The target was the MazG-like family protein from Carboxydocella.

Target sequence: MNKEDLLNETMASLAEYLPKLIAGCQKIAEQFHTADEASAMQLLPAAIEGLEWVITAVSELQKFGLLTEIDPSKLTMHFSELESALANRDYILLGDLLEYEIVPVLEEWLDN

Starting nanobody (both chains numbered sequentially): EVQLVESGGGLVQAGGSLRLSCVASGIGSGLYDVAWYRQPPGNERDWVATIGIGSTSYADSVKGRFTVSRDNAKNTLYLQMNSLEPEDTATYYCWDLFGDIWGQGTLVTVSS

Predicted starting complex, target first:
């Protein structure tokens, strides 16, 4: 697979995956907010992997001049607070971070 | 609405191979963050494998014998099962994590 095919595939995967990741984060946030913590914790690792993948995909595409208007740090800036909320078992804060901080950034990226 | 339909189950002798399919239909049906689970007769559902956007993971009991793959053109997830053992006898389900949608299951029976 040549480099241009890989870039096109990464762009297509990113566009296809963002809506699913957004829906996943929203679902997990609702689960935390309605005290269904067991279900939320079952899904959270997949959502975290998705967030990491999206950041990596954007960063890789930017090395080749694509998506230059997107700032990955707007997403990564929330990761330490997510980690702290998880360590403190602050499930309401986890839900708030996902719904009100993470999802809006992802939605902005999807629209570009 | 998204629907998942498993197929490919059947009777197979120990040491044999079988490939299961999970076909997704409906709007928004990309096959990321989908898991295979199995329910042995009279037992709880056990996690088998998860295909995420960036990685695939497997339960220790199937690692090296089972492989998950995806055909996006057919909107189908595959579970290739090799070196089957009687302990692999179960109803196999695919589960869309973020949509919380389960398939109906497909029965695999491994005989000695």
């Amino acid at each position: 697979m040549n480099k241009e095919d890989l870039l096109n595939e990464t762009m297509a995967s990113l566009a296809e995956y963002l809506p699913k990741l957004i829906a996943g984060c929203q679902k997990i946030a609702e689960q935390f907010h309605t005290a269904d913590e067991a279900s939320a914790m079952q899904l959270l690792p997949a959502a975290i992997e998705g967030l990491e993948w999206v950041i990596t995909a954007v960063s890789e595409l930017q090395k080749f001049g694509l998506l230059t208007e997107i700032d990955p740090s707007k997403l990564t800036m929330h990761f330490s607070e997510l980690e702290s909320a998880l360590a403190n078992r602050d499930y309401i804060l986890l839900g708030d971070l996902l719904e009100y901080e993470i999802v809006p950034v992802l939605e902005e990226w999807l629209d570009n | 609405e998204v629907q998942l339909v498993e197929s490919g189950g059947g009777l197979v002798q120990a040491g044999g191979s079988l490939r299961l399919s999970c076909v997704a239909s409906g709007i928004g049906s990309g096959l990321y963050d989908v898991a295979w689970y199995r329910q042995p007769p009279g037992n709880e559902r056990d996690w088998v494998a998860t295909i995420g956007i960036g990685s695939t993971s497997y339960a220790d009991s199937v690692k090296g014998r089972f492989t998950v793959s995806r055909d996006n053109a057919k909107n189908t997830l595959y579970l290739q099962m090799n070196s089957l053992e009687p302990e692999d006898t179960a109803t196999y389900y695919c589960w869309d994590l973020f949509g919380d949608i389960w398939g109906q299951g497909t029965l695999v029976t491994v005989s000695s």

All structures and binding outcomes described here were computed, and none was measured.

The first candidate introduced L97Y into CDR3 of the starting nanobody, which served as the initial template. L97 had packed against target L43. With this mutation, predicted binding suffered greatly. Y97 reached target L43 and A46 and made a backbone hydrogen bond to K27, but binder D96 lost its salt bridge to target K20, suggesting that the larger ring displaced the loop.

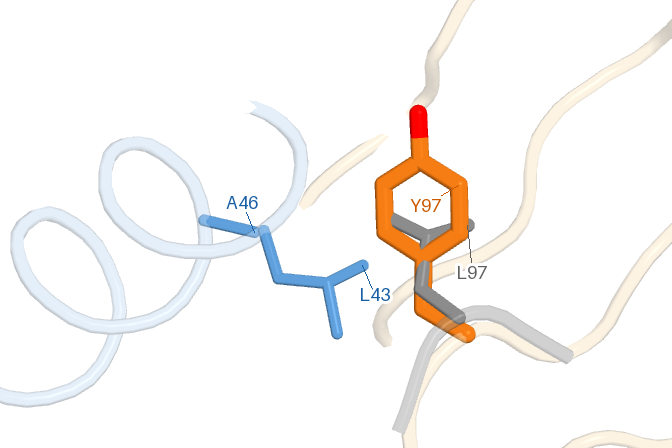
L97Y near target L43 and A46, with the old side chain gray, the new one orange and target residues blue. Only one of the repeated predictions is pictured each time, with dashes for its possible hydrogen bonds; the text goes by what most predictions agree on, which may be fewer bonds.

G54A changed a CDR2 glycine that only grazed target E49 and W53. The prediction was, in a word, better. A54 packed against target E49, its methyl group probably filling a small gap. G54A was retained in the template.

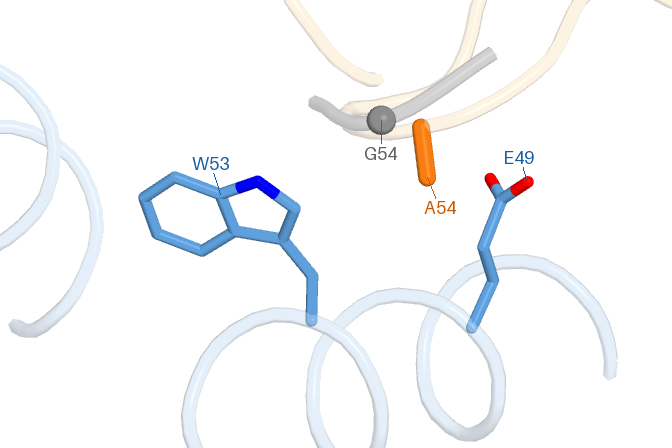
G54A beside target E49 and W53.

F98N replaced a CDR3 ring that lay against target K20, L21, G24, L43, A46 and A47. The model indicated that it strongly disfavored complex formation. No reliable pose emerged, presumably because a small polar amide could not fill this largely nonpolar pocket between helices.

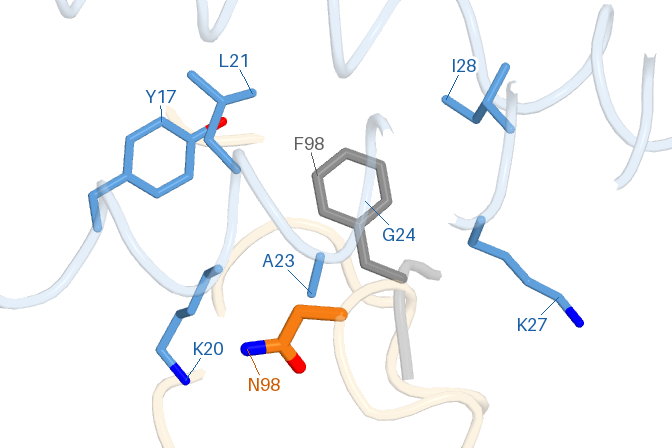
F98N with target K20, L21, G24 and nearby residues.

F98Y added a hydroxyl to the same ring. The variant was predicted to bind worse than the template. Y98 hydrogen-bonded to the backbone of target A47 but lost contact with L21 and A46, so accommodating the hydroxyl apparently cost nonpolar packing.

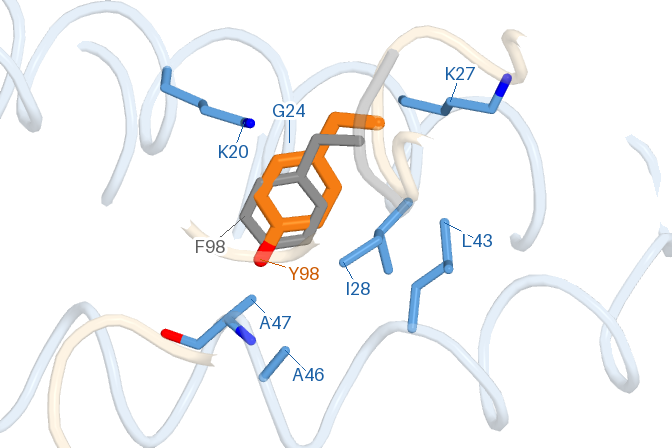
F98Y among target K20, G24, L43, A46 and A47.

G30N and V34A were combined in CDR1, where G30 made a backbone hydrogen bond to target K20 and V34 scarcely reached it. Predicted binding improved. N30 kept the backbone bond and added packing and side-chain hydrogen bonding to K20, whereas A34 had no steady contact. The amide may have helped, although neither mutation was tested alone. Both were carried forward.

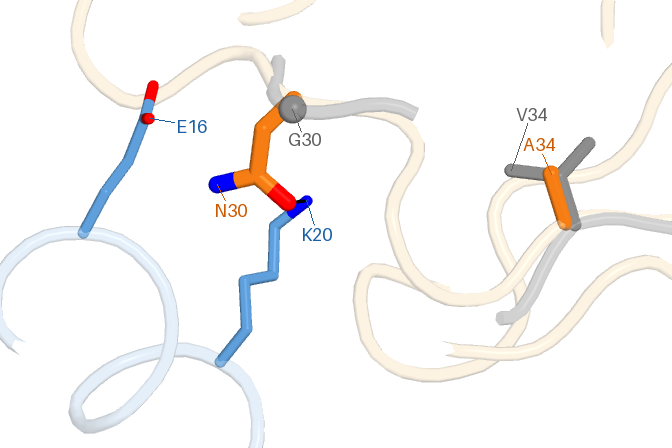
G30N and V34A, shown with target E16 and K20.

W95N removed a CDR3 indole that packed against target Q42 and L43. The computed result was simply worse. N95 made no lasting contact, and binder N30 exchanged its hydrogen bonds to target K20 for one to E16. Although binder W47 now touched target Q42, it apparently could not replace the lost aromatic surface.

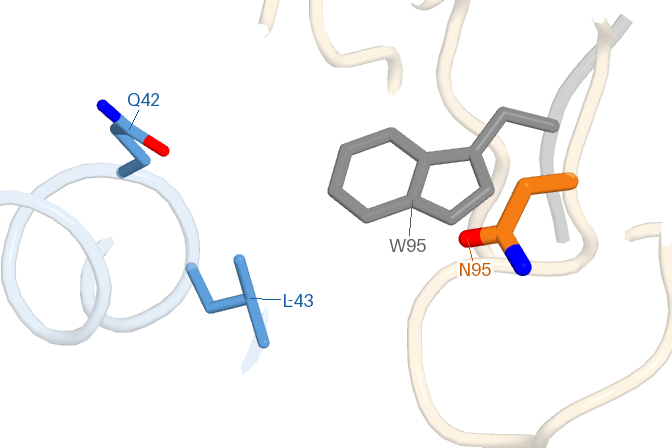
W95N opposite target Q42 and L43.

The next candidate carried S29A, Y32D and S55T. S29 had brushed target E16, Y32 had hydrogen-bonded to E16 and packed against E16 and Y17, and S55 had hydrogen-bonded to E49. The set was predicted to disfavor complex formation strongly. A29 had no steady contact, and T55 preserved the bonds to E49. D32 formed a salt bridge with target K20 but lost E16, while binder N30 lost its backbone bond to K20. Removal of the tyrosine ring was a plausible but unisolated cause.

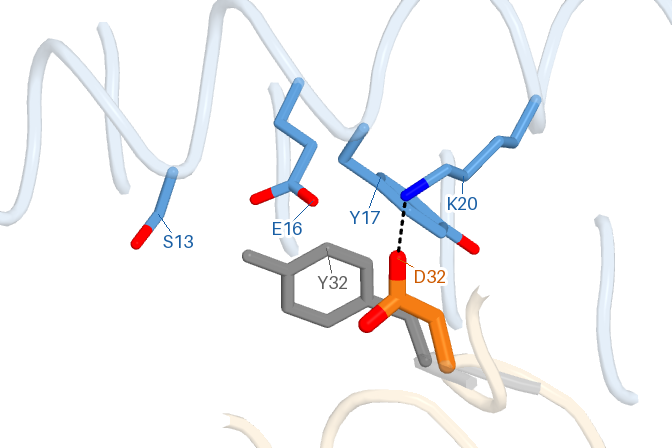
Y32D with target S13, E16, Y17 and K20.

F98Y was then applied to the template containing N30 and A34, in which F98 contacted target K20, L21, G24, A46 and A47. In the model, this variant looked a far worse binder than the template. Y98 again bonded to the A47 backbone while losing L21 and A46, and binder W95 no longer packed against target Q42. The pocket thus seemed poorly suited to a polar tip in either background.

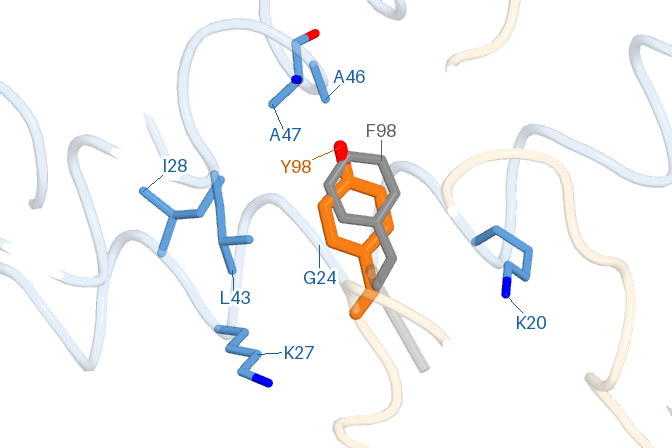
F98Y with target K20, G24, A46, A47 and their neighbors.

L31I, G52L and G99S were introduced together. L31 had no steady contact, and G52 and G99 only grazed target E49 and K20, respectively. Here, modelled binding improved. L52 packed against target A46 and E49, while I31 and S99 made no lasting contact. Binder A54 gained a backbone bond to E49, although binder N30 and D96 lost their side-chain bonds to target K20. The added leucine packing was a likely contributor, but its share was not isolated. All three mutations entered the template.

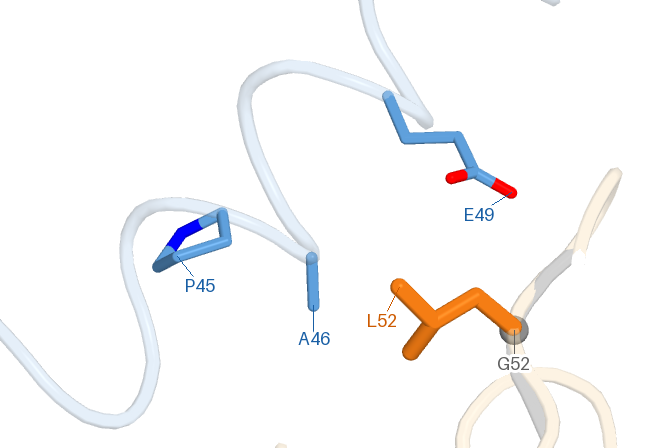
G52L facing target P45, A46 and E49.

G28A and D33N altered a glycine whose backbone bonded to target K20 and an aspartate that packed against and hydrogen-bonded to target Y17. In short, the prediction was much worse. Both hydrogen bonds survived, although N33 no longer packed against Y17. These modest contact changes did not explain so large a decline.

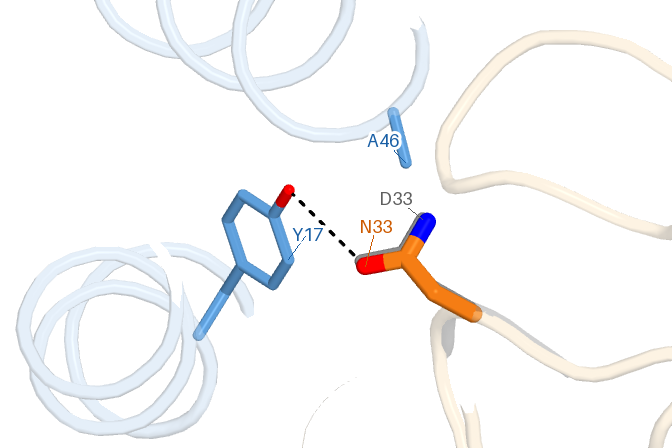
D33N near target Y17 and A46.

G28K and N30V changed residues that both made backbone bonds to target K20, with N30 also packing against E16. The pair was expected to disfavor complex formation. V30 made backbone bonds to target E16 and K20, but K28 lost its bond and only skimmed E16, and binder D33 stopped packing against target Y17. Together with the preceding candidate, this hinted that the loop preferred glycine at position 28.

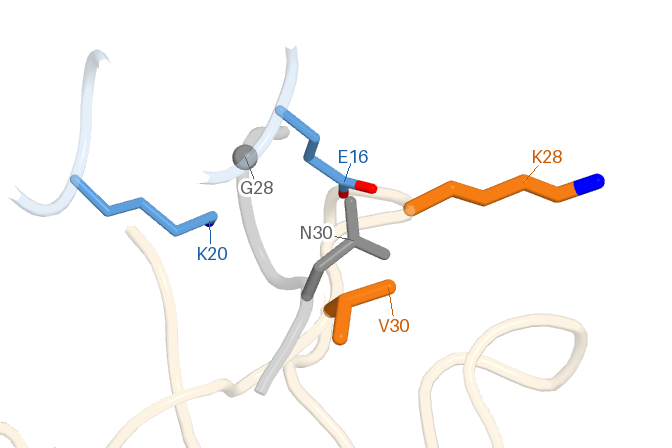
N30V and G28K alongside target E16 and K20.

N30G and L52G restored the starting glycines, removing side chains that packed against target E16 (binder N30) and target A46 and E49 (binder L52). The variant was modelled as a far poorer binder than the template. No dependable pose was found. Lost packing and greater loop flexibility may have contributed, but earlier templates had tolerated both glycines, so the effect seemed to depend on context.

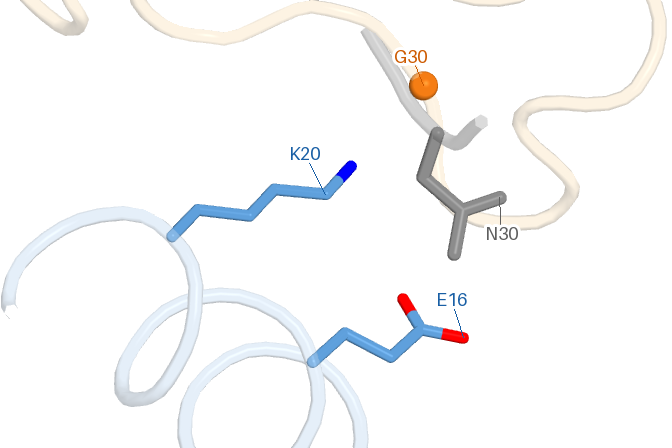
N30G next to target E16 and K20.

S29D and L52A replaced a serine that lightly touched target K20 and the leucine lying against target A46 and E49. Predicted binding suffered. D29 formed a salt bridge with K20 but sat near the like-charged E16, and binder G28 lost its backbone bond to K20. A52 hardly reached A46 or E49. Charge repulsion, lost packing or both could have been responsible.

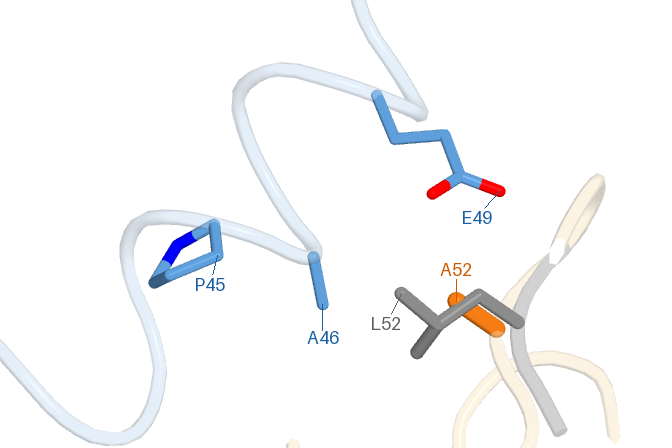
L52A with target P45, A46 and E49.

L52F and I53Y placed aromatic rings in CDR2, where L52 contacted target A46 and E49 and I53 contacted target Y17, E49 and W53. The computed outcome was, briefly put, far worse. The complex could not be placed with confidence, possibly because adjacent rings crowded a surface that had accommodated branched aliphatic side chains.

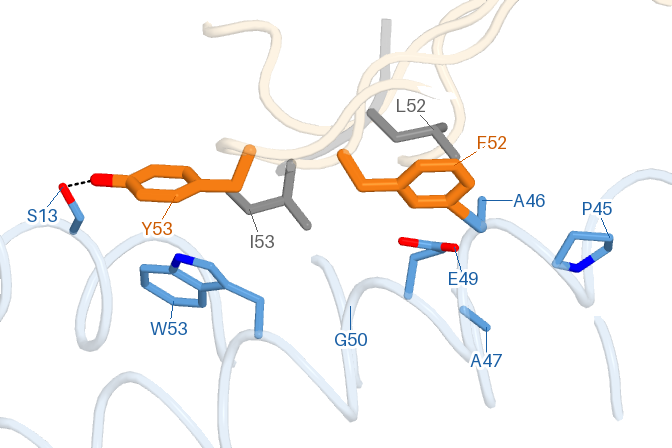
I53Y and L52F with target A46, E49, G50, W53 and nearby residues.

N30D, L52W and A54D followed. N30 had contacted target E16 and K20, L52 had packed against A46 and E49, and A54 had packed against and backbone-bonded to E49. The combination was predicted to disfavor complex formation strongly. W52 extended its packing to target P45, but D30 lay near the like-charged E16, D54 left E49, and binder S55 lost its backbone bond to E49. Placing carboxylates beside target glutamates was probably costly, though the bulky indole may also have shifted CDR2.

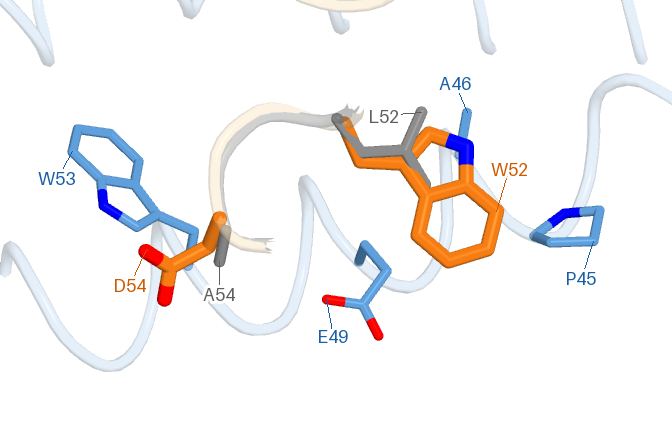
L52W and A54D near target P45, A46, E49 and W53.

L52R, A54R and S99L changed the same CDR2 pair, which rested on target A46 and E49, and a CDR3 serine with no steady contact. The variant looked a weaker binder than the template in the prediction. Both arginines retained the earlier contacts, R54 also reached target W53 and T56, and L99 packed against target K20. Neither arginine formed a salt bridge with E49, so their charge may have gone uncompensated, but the contacts offered no clear explanation.

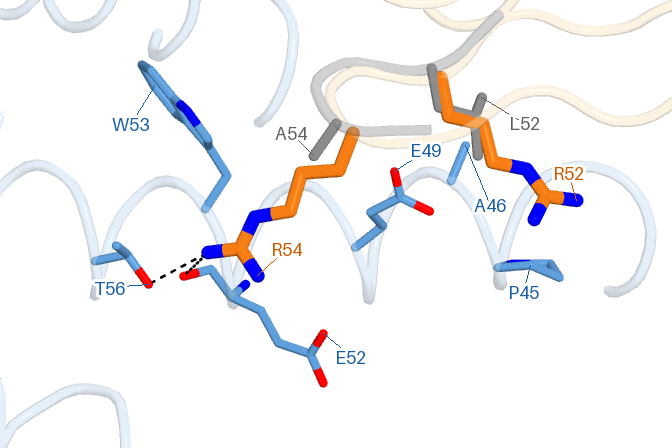
A54R and L52R with target A46, E49, W53 and T56.

The best design overall carried G30N, L31I, V34A, G52L, G54A and G99S. It was predicted to bind far better than the starting nanobody, with a confidently modelled interface.

Final sequence: EVQLVESGGGLVQAGGSLRLSCVASGIGSNIYDAAWYRQPPGNERDWVATILIASTSYADSVKGRFTVSRDNAKNTLYLQMNSLEPEDTATYYCWDLFSDIWGQGTLVTVSS

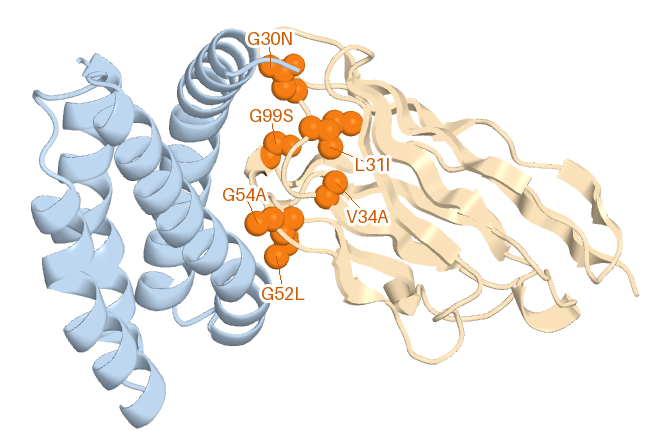
The final complex, with the target pale blue, the binder pale orange and side chains that differ from the start as orange spheres.

The predictions favored nonpolar packing against the target's helices, supported by hydrogen bonds. The clearest preferences were in binder CDR3: phenylalanine at 98 for the pocket formed by target L21, G24, A46 and A47, tryptophan at 95 over target Q42 and L43, and leucine at 97 against L43. Framework Y37 added a hydrogen bond to target Q42. In CDR2, the favored arrangement had branched aliphatic residues at 52 and 53 against target A46, Y17, E49 and W53, with alanine at 54 and serine at 55 bonding to E49. In CDR1, G28 and N30 offered their backbones to target K20, while Y32 and D33 engaged target E16 and Y17. Apart from alanine at 54, these CDR1 and CDR2 preferences rested on combined mutations and were less certain.

The predictions argued against polar groups at binder positions 95 and 98 and a larger ring at 97 and, more tentatively, against aromatic or charged replacements in CDR2 and new acidic residues near target E16 or E49. New salt bridges to target K20 did not rescue candidates that also gave up packing.